Side-chain substitutions in a minibinder against a DUF222 protein

The target is a DUF222 domain-containing protein from Frankiaceae.

Target sequence: MDRLPGLDGAELAESSLAAGGGDDPTYPGWAPPNPRLPTEPERLSDIDLATAVIEGRTTVDATTARWILLLGEFDRRSLWLADGAVSPTAWLRRECRINAPTSTNLITVARALRDLPATRAAFTTGTISFDHVRAIAPALGDGRLDLARRADPIFARAAAWMTPRQVARVVSTWTDIADA

Starting binder sequence: MSNFDDDDDDGGSGGSSEERAEKLLKYLDNLVDLYRNYKLHKEHKNDPEEYKFLKKFFKDFDDDDDDDDR

Predicted structure:
């Protein structure tokens, strides 16, 4: 079954003993979790704990951004359809156990990032949050695609120091004028 | 002669549409900068009448996140 006669136990043992491959055959390419997140938070001083929360959130945001970029390419290829789902939201619920409202927001952000390279760069580095990108995404609607692409660096710069709600207000004010 | 043809307009659509796009982008840039300056000076109470006007203009931007905490 998992044992392969052609591989011979002796040859597998020899490969594991020899450092040539570098990897244990039982653990192909697995990497450990990111070591920057503390494992004993109750031992930290108040200042170190607050710092760890802030820095840990940046790590979470950067990792989430990379996953959302994968989701965006998956959606661009319509791979959810090839896998028998009626929508990307249905696929996320089925395969990732993410409920429909969250899945809708993820897809919205994933699609927006394909058109907003400065916002995407800021999100990937953890400079801005998922909620910032959600606040920017409506700028791309209603025939504003080219205009919003040109506004992208301005939105990204604003999001670096504004809260997501403030960004949303800037976007809505601007889109109201653009649509008039 | 050439001025006459340069006047038109808009048969070329791109010229007038591009001018509007540039104005919209400039407006956005100015709005962001004005809001940043307002936030940097909102602690100043040197001229309540001037900041009252700016505060009214930006009232929906300011403190909204704190209101969400309530």
């Amino acid at each position: 079954m998992d044992r392969l006669p052609g591989l011979d136990g002796a040859e597998l043992a020899e490969s594991s003993l020899a450092a040539g491959g570098g990897d244990d055959p039982t653990y192909p390419g697995w990497a450990p979790p990111n070591p920057r997140l503390p494992t004993e938070p109750e031992r930290l001083s108040d200042i170190d704990l607050a710092t760890a929360v802030i820095e840990g959130r940046t790590t979470v945001d950067a990792t989430t951004a990379r996953w959302i970029l994968l989701l965006g390419e998956f959606d661009r290829r319509s791979l959810w359809l090839a896998d028998g789902a009626v929508s990307p939201t249905a696929w996320l619920r089925r395969e990732c156990r993410i409920n429909a409202p969250t899945s809708t927001n993820l897809i919205t952000v994933a699609r927006a990032l394909r058109d907003l390279p400065a916002t995407r760069a800021a999100f990937t580095t953890g400079t801005i949050s998922f909620d910032h990108v959600r606040a920017i995404a409506p700028a791309l609607g209603d025939g504003r695609l080219d205009l919003a692409r040109r506004a992208d660096p301005i939105f990204a710069r604003a999001a670096a120091w504004m809260t997501p709600r403030q960004v949303a207000r800037v976007v809505s004010t601007w889109t109201d004028i653009a649509d008039a | 002669m050439s001025n006459f043809d340069d006047d038109d307009d808009d048969g070329g659509s791109g010229g007038s549409s591009e001018e509007r796009a540039e104005k919209l982008l400039k407006y956005l840039d100015n709005l962001v900068d004005l809001y940043r300056n307002y936030k940097l000076h909102k602690e100043h109470k040197n001229d309540p009448e001037e900041y009252k006007f700016l505060k009214k203009f930006f009232k929906d931007f300011d403190d909204d996140d704190d209101d969400d905490d309530r």

Every structure and binding outcome here is a computed prediction, and none has been measured.

Versus the starting design, K39R is predicted to bind about equally well. On the binder's first helix, lysine only grazes the target's W161 and Q166, and arginine does the same, so one long, positive side chain seems to stand in for the other. Binder E22 loses its salt bridge to target R150 at no evident cost. The starting design is kept.

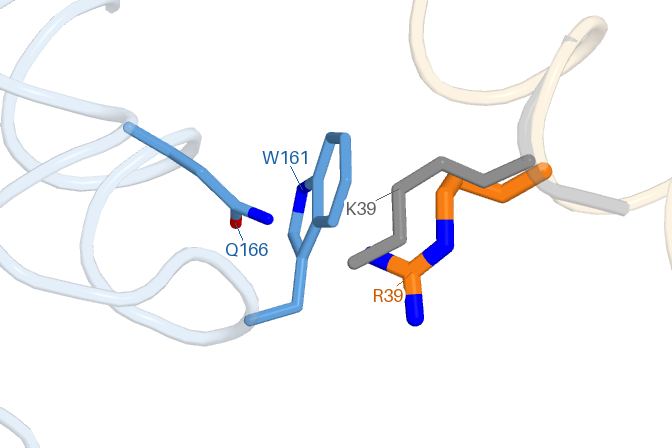
K39R, with the old side chain in gray, the new one in orange, and target W161 and Q166 in blue. In every panel, a dashed line is a polar contact in that particular model; the text goes by what most predictions agree on, which may be fewer bonds.

E18D/L24F, both in the first helix, may render the binder far less potent, according to the prediction. The shorter D18 gives up a salt bridge to target R150 and lies against L147. F24 keeps contact with target W174 and I177 but trades L147 and A178 for V170 and T173. The binder shifts, and its R20 loses hydrogen bonds to the target's backbone. Either substitution could be responsible, and both are dropped.

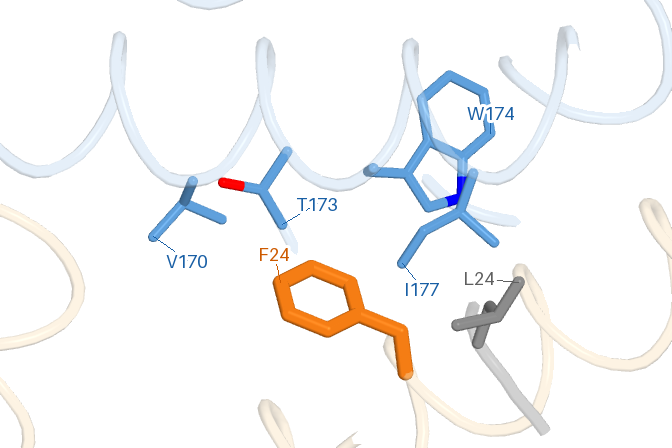
L24F among target V170, T173, W174 and I177, with the old binder laid onto the new pose.

When introduced into this binder, D33Q/D68Y has essentially no effect on predicted binding. Position 33, in the first helix, loses a faint contact with target R157, and loop position 68 has no stable partner before or after. The salt bridge from binder D29 to R157 disappears while binder K39 settles against target W161, changes that may offset each other. The starting design stays.

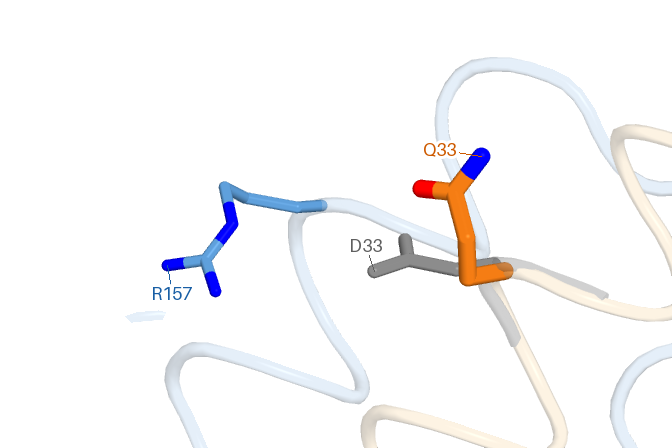
D33Q beside target R157.

Versus the best design so far, D62L is predicted to bind better. The aspartate in this binder loop makes no lasting contact, whereas leucine rests against target M162 and Q166. A nonpolar side chain probably covers the methionine more comfortably than a carboxylate, which prefers water. Binder D29 and V32 also close in on target I154, although some other contacts lapse. D62L is carried forward.

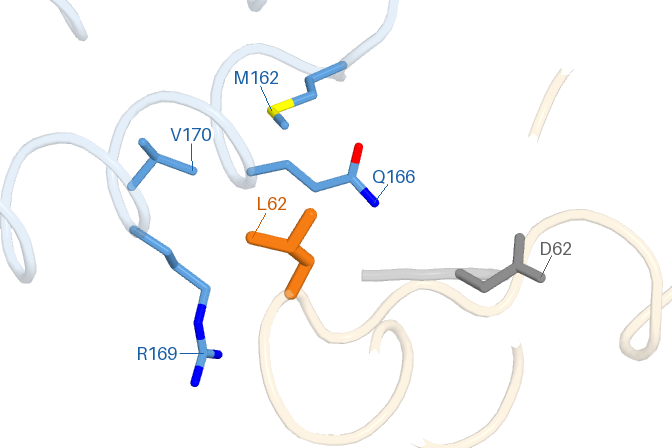
D62L with target M162, Q166, R169 and V170, the old binder overlaid on the new pose.

R20L/D29G is expected to make the binder less potent than the best design so far. Both substitutions remove polar links from the first helix. L20 cannot make arginine's hydrogen bond to the backbone of target I177, and G29 loses the salt bridge to target R157 and most of the contact with I154. Glycine also tends to loosen helices. These effects cannot be separated, and the pair is discarded.

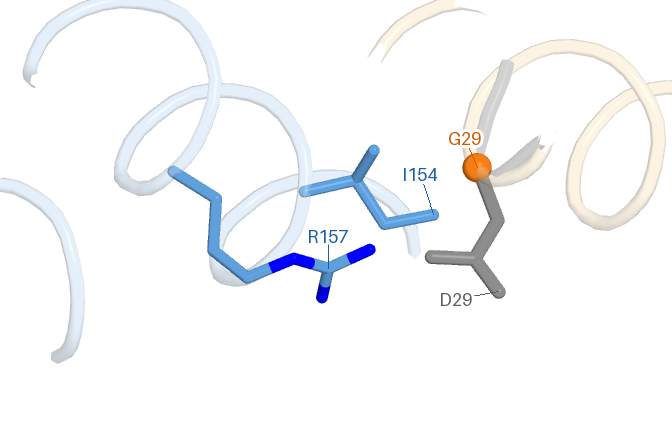
D29G next to target I154 and R157.

Introducing M1L leaves predicted binding about the same. Neither methionine nor leucine at the binder's N-terminus holds on to the target, which probably explains the indifference. The substitution is not kept.

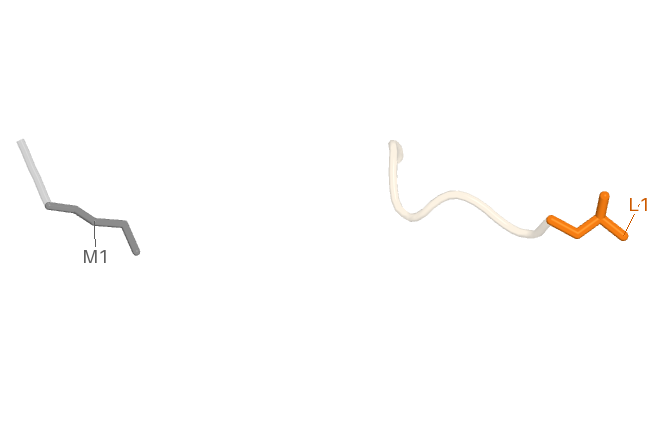
M1L, with the old binder laid onto the new pose and no target residue close enough to draw.

Against the best design so far, R20I/D63W is predicted to bind far worse. Isoleucine removes the hydrogen bond to the backbone of target I177. In the binder's loop, D63 forms a salt bridge with target R165, while tryptophan lies against R169 and V170 instead. Both designs that replace R20 have now fared worse, although neither changes it alone. This pair is also dropped.

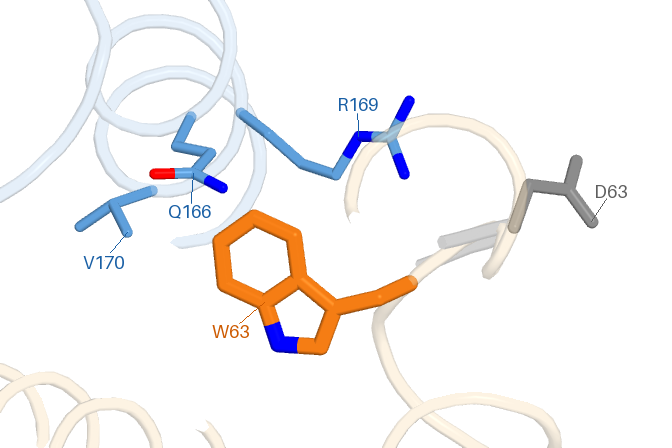
D63W near target Q166, R169 and V170, the old binder superposed on the new pose.

E22D/L40Y, both in the first helix, may leave the binder much less potent, as modelled. D22 turns a glancing contact with target R150 into a salt bridge, but Y40 loses leucine's contact with target W161, and binder D29 and V32 come away from target I154. The lost nonpolar packing plausibly outweighs the new charge pair, though neither substitution is tested alone. Neither is retained.

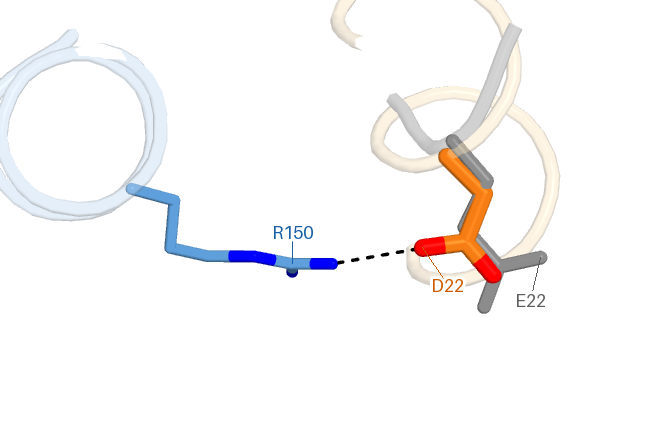
E22D beside target R150.

When introduced into this binder, Y35F severely impairs predicted binding. This first-helix ring still meets target W161 and M162 and now reaches Q166, while binder V32 loses target I154 and R157. Only a hydroxyl has been removed. Tyrosine hydrogen-bonds to Q166 in the starting design, but that bond is absent from the best design so far, so the contacts do not fully explain so large a drop. Y35 stays.

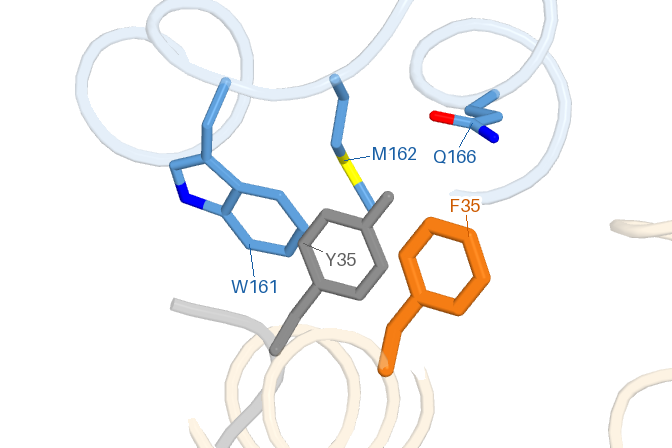
Y35F with target W161, M162 and Q166.

Versus the best design so far, Y35Q is predicted to bind far worse, and the binder can no longer be placed reliably on the target. Glutamine can form hydrogen bonds but has no ring to lay against target W161 and M162. Together with Y35F, this suggests that the position needs both the ring and the polar tip of tyrosine, which is kept.

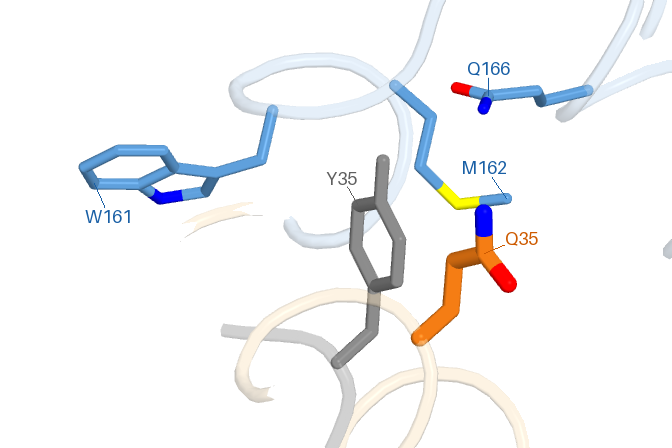
Y35Q with target W161, M162 and Q166.

D29E is expected to render the binder less potent. Glutamate keeps the negative charge and still touches target I154, yet the salt bridge to R157 is gone, and binder V32 moves from those two residues toward target W161. The extra methylene may put the carboxylate out of register with the arginine. D29 is retained.

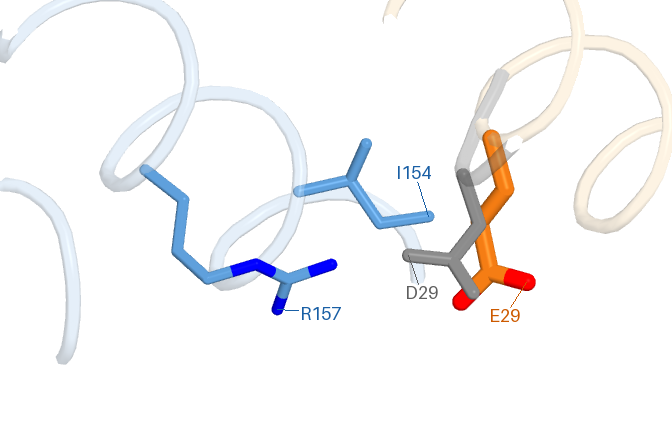
D29E next to target I154 and R157.

Placed in the binder's loop, F61K/D63N weakens predicted binding. F61 lies against target V170 and T173 and makes a backbone hydrogen bond with R169, whereas lysine merely brushes T173. The neutral N63 loses the salt bridge to target R165. The cost could come from the missing ring, the missing charge pair or both, and the design is set aside.

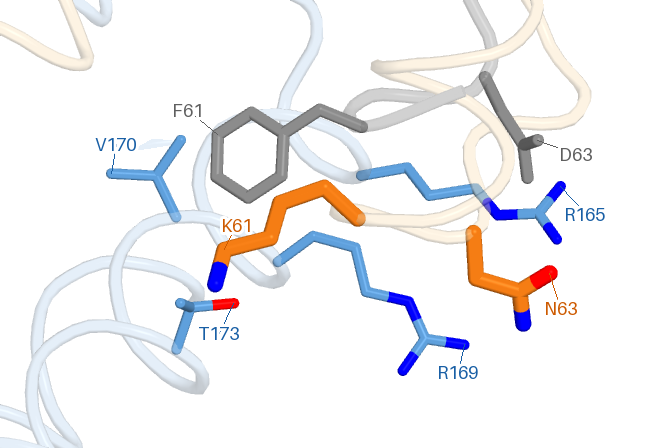
F61K/D63N with target R165, R169, V170 and T173.

Compared with the best design so far, L62Y is predicted to bind far worse. Leucine's contacts with target M162 and Q166 vanish, and tyrosine, like the original aspartate, finds no stable partner. Binder D29, V32 and L40 lose contacts too. This loop position seems to suit a moderate aliphatic side chain better than a charge or a large ring, so L62 remains.

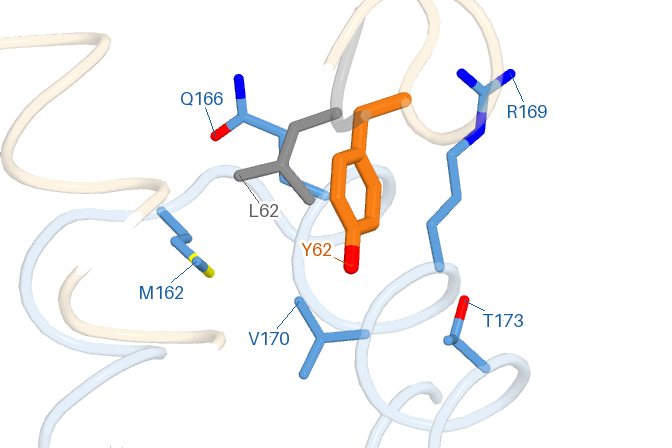
L62Y with target M162, Q166, R169, V170 and T173.

E22Y/D63W may leave the binder about equally potent, by prediction. Y22 loses a marginal contact with target R150, and W63 again exchanges the salt bridge to target R165 for contact with R169. Since tryptophan is tolerated here, R20I becomes the likelier cause of the drop with R20I/D63W, although compensation by E22Y cannot be excluded. The best design so far still carries only D62L.

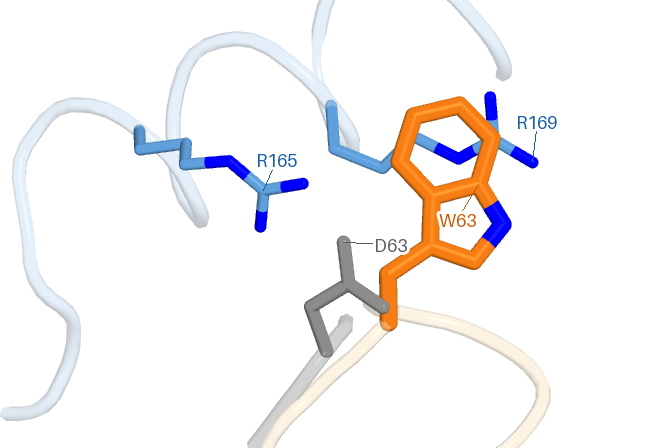
D63W near target R165 and R169.

When introduced into this binder, K39I impairs predicted binding. In the best design so far, lysine lies against target W161, while isoleucine only skims Q166. Neighboring binder L40 loses W161 as well. Arginine was tolerated here in the starting design, so length, flexibility or positive charge may matter beside this aromatic ring. K39 is kept.

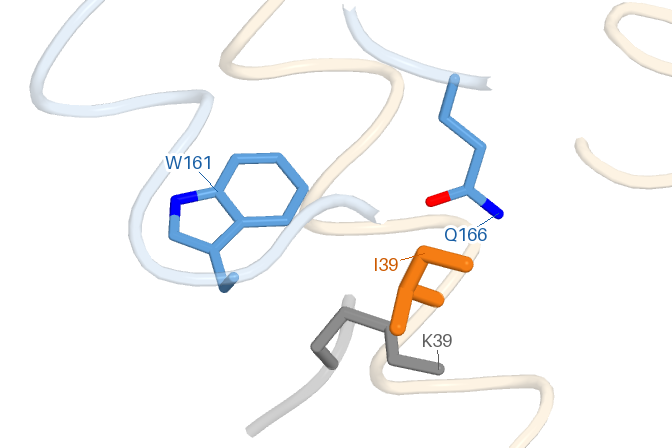
K39I beside target W161 and Q166.

Versus the best design so far, A21F/L40D is predicted to bind far worse, with no dependable model of the complex from which to read new contacts. In the first helix, the small A21 sits just within reach of target L147 and R150, where phenylalanine might crowd the interface. Aspartate at 40 puts a charge where leucine covers target W161. Either could be damaging, and both are rejected.

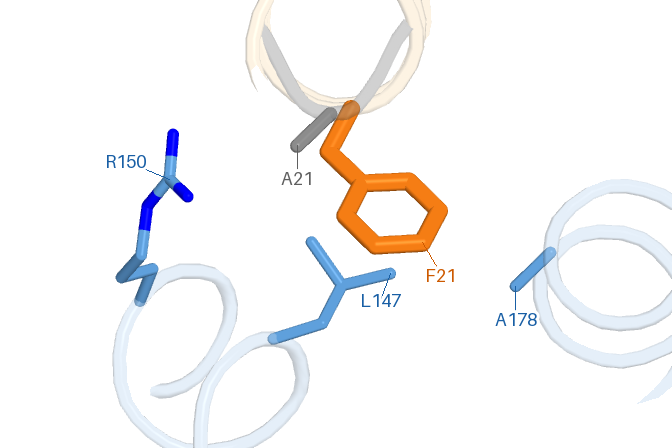
A21F with target L147, R150 and A178.

L28V is expected to make the binder far less potent, and its position on the target again becomes uncertain. From the first helix, L28 reaches a hydrophobic cluster formed by target I154, F155 and W174. Valine is shorter and less favorable in a helix, so it probably fills this site poorly despite being nonpolar. L28 stays.

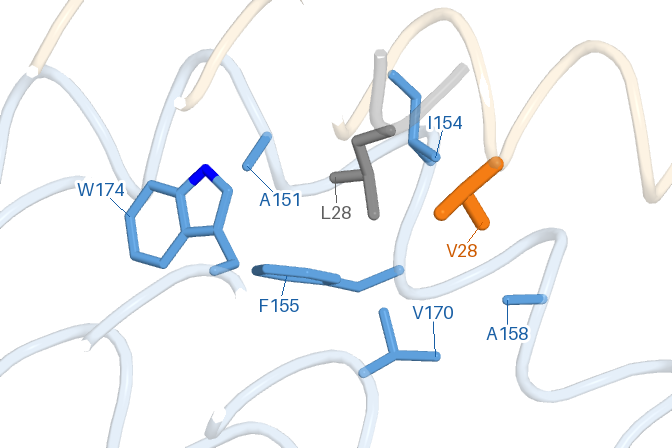
L28V among target A151, I154, F155, A158, V170 and W174.

Introducing Y27W/N46P improves predicted binding. In the best design so far, first-helix Y27 has no persistent target contact, but the larger tryptophan spreads over target T173, W174 and I177. Binder Y35 regains its hydrogen bond to target Q166, and binder F57 takes over from F61 in a backbone hydrogen bond with target R169. Loop position 46 has no stable contact either way. The new aromatic packing is a plausible cause, but proline could also help by stiffening the loop, so the gain belongs to the pair. Both are carried forward.

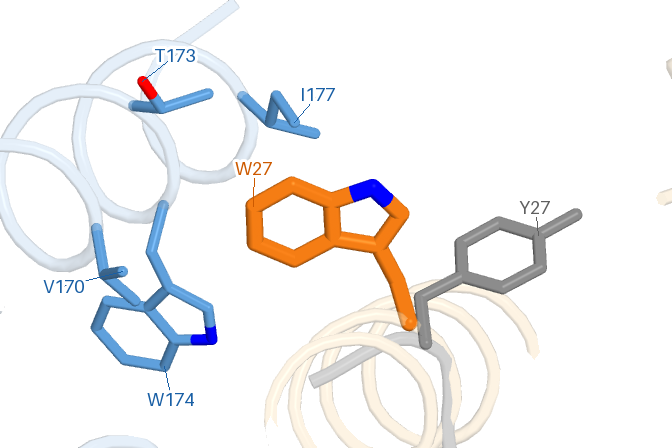
Y27W with target V170, T173, W174 and I177.

The best design overall carries Y27W/N46P/D62L. It is predicted to bind far better than the starting design, and its interface is modelled with confidence.

Final binder sequence: MSNFDDDDDDGGSGGSSEERAEKLLKWLDNLVDLYRNYKLHKEHKPDPEEYKFLKKFFKDFLDDDDDDDR

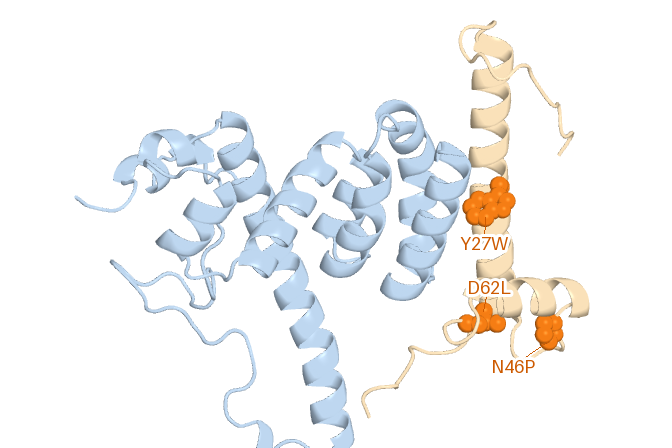
The final complex, with the target in pale blue, the binder in pale orange, and side chains that differ from the start as orange spheres.

Against this target, the predictions favor a long helix with well-fitted nonpolar side chains. Binder L24 and W27 cover target W174 and I177, binder L25 covers target L147 and A151, and binder L28 and V32 gather around target I154. Binder Y35, R36, K39 and L40 surround target W161. Single substitutions argue most strongly for leucine at 28 and tyrosine at 35 along this helix, and also support a long, positive side chain at 39.

Polar links flank this surface: binder E18 pairs with target R150, binder D29 pairs with target R157, and binder R20 hydrogen-bonds to the backbone at the target's C-terminal end. Evidence for 18 and 20 comes only from paired substitutions. Binder F57, F58 and F61 form a second patch over the target from M162 to T173. Leucine is favored beside them at 62, although in the final model its contact is a backbone hydrogen bond with target Q166.

The predictions disfavor shortening binder L28, removing the ring or hydroxyl of Y35, lengthening D29, and placing isoleucine at 39 or tyrosine at 62. Less certainly, they also disfavor replacing R20, L40 or F61.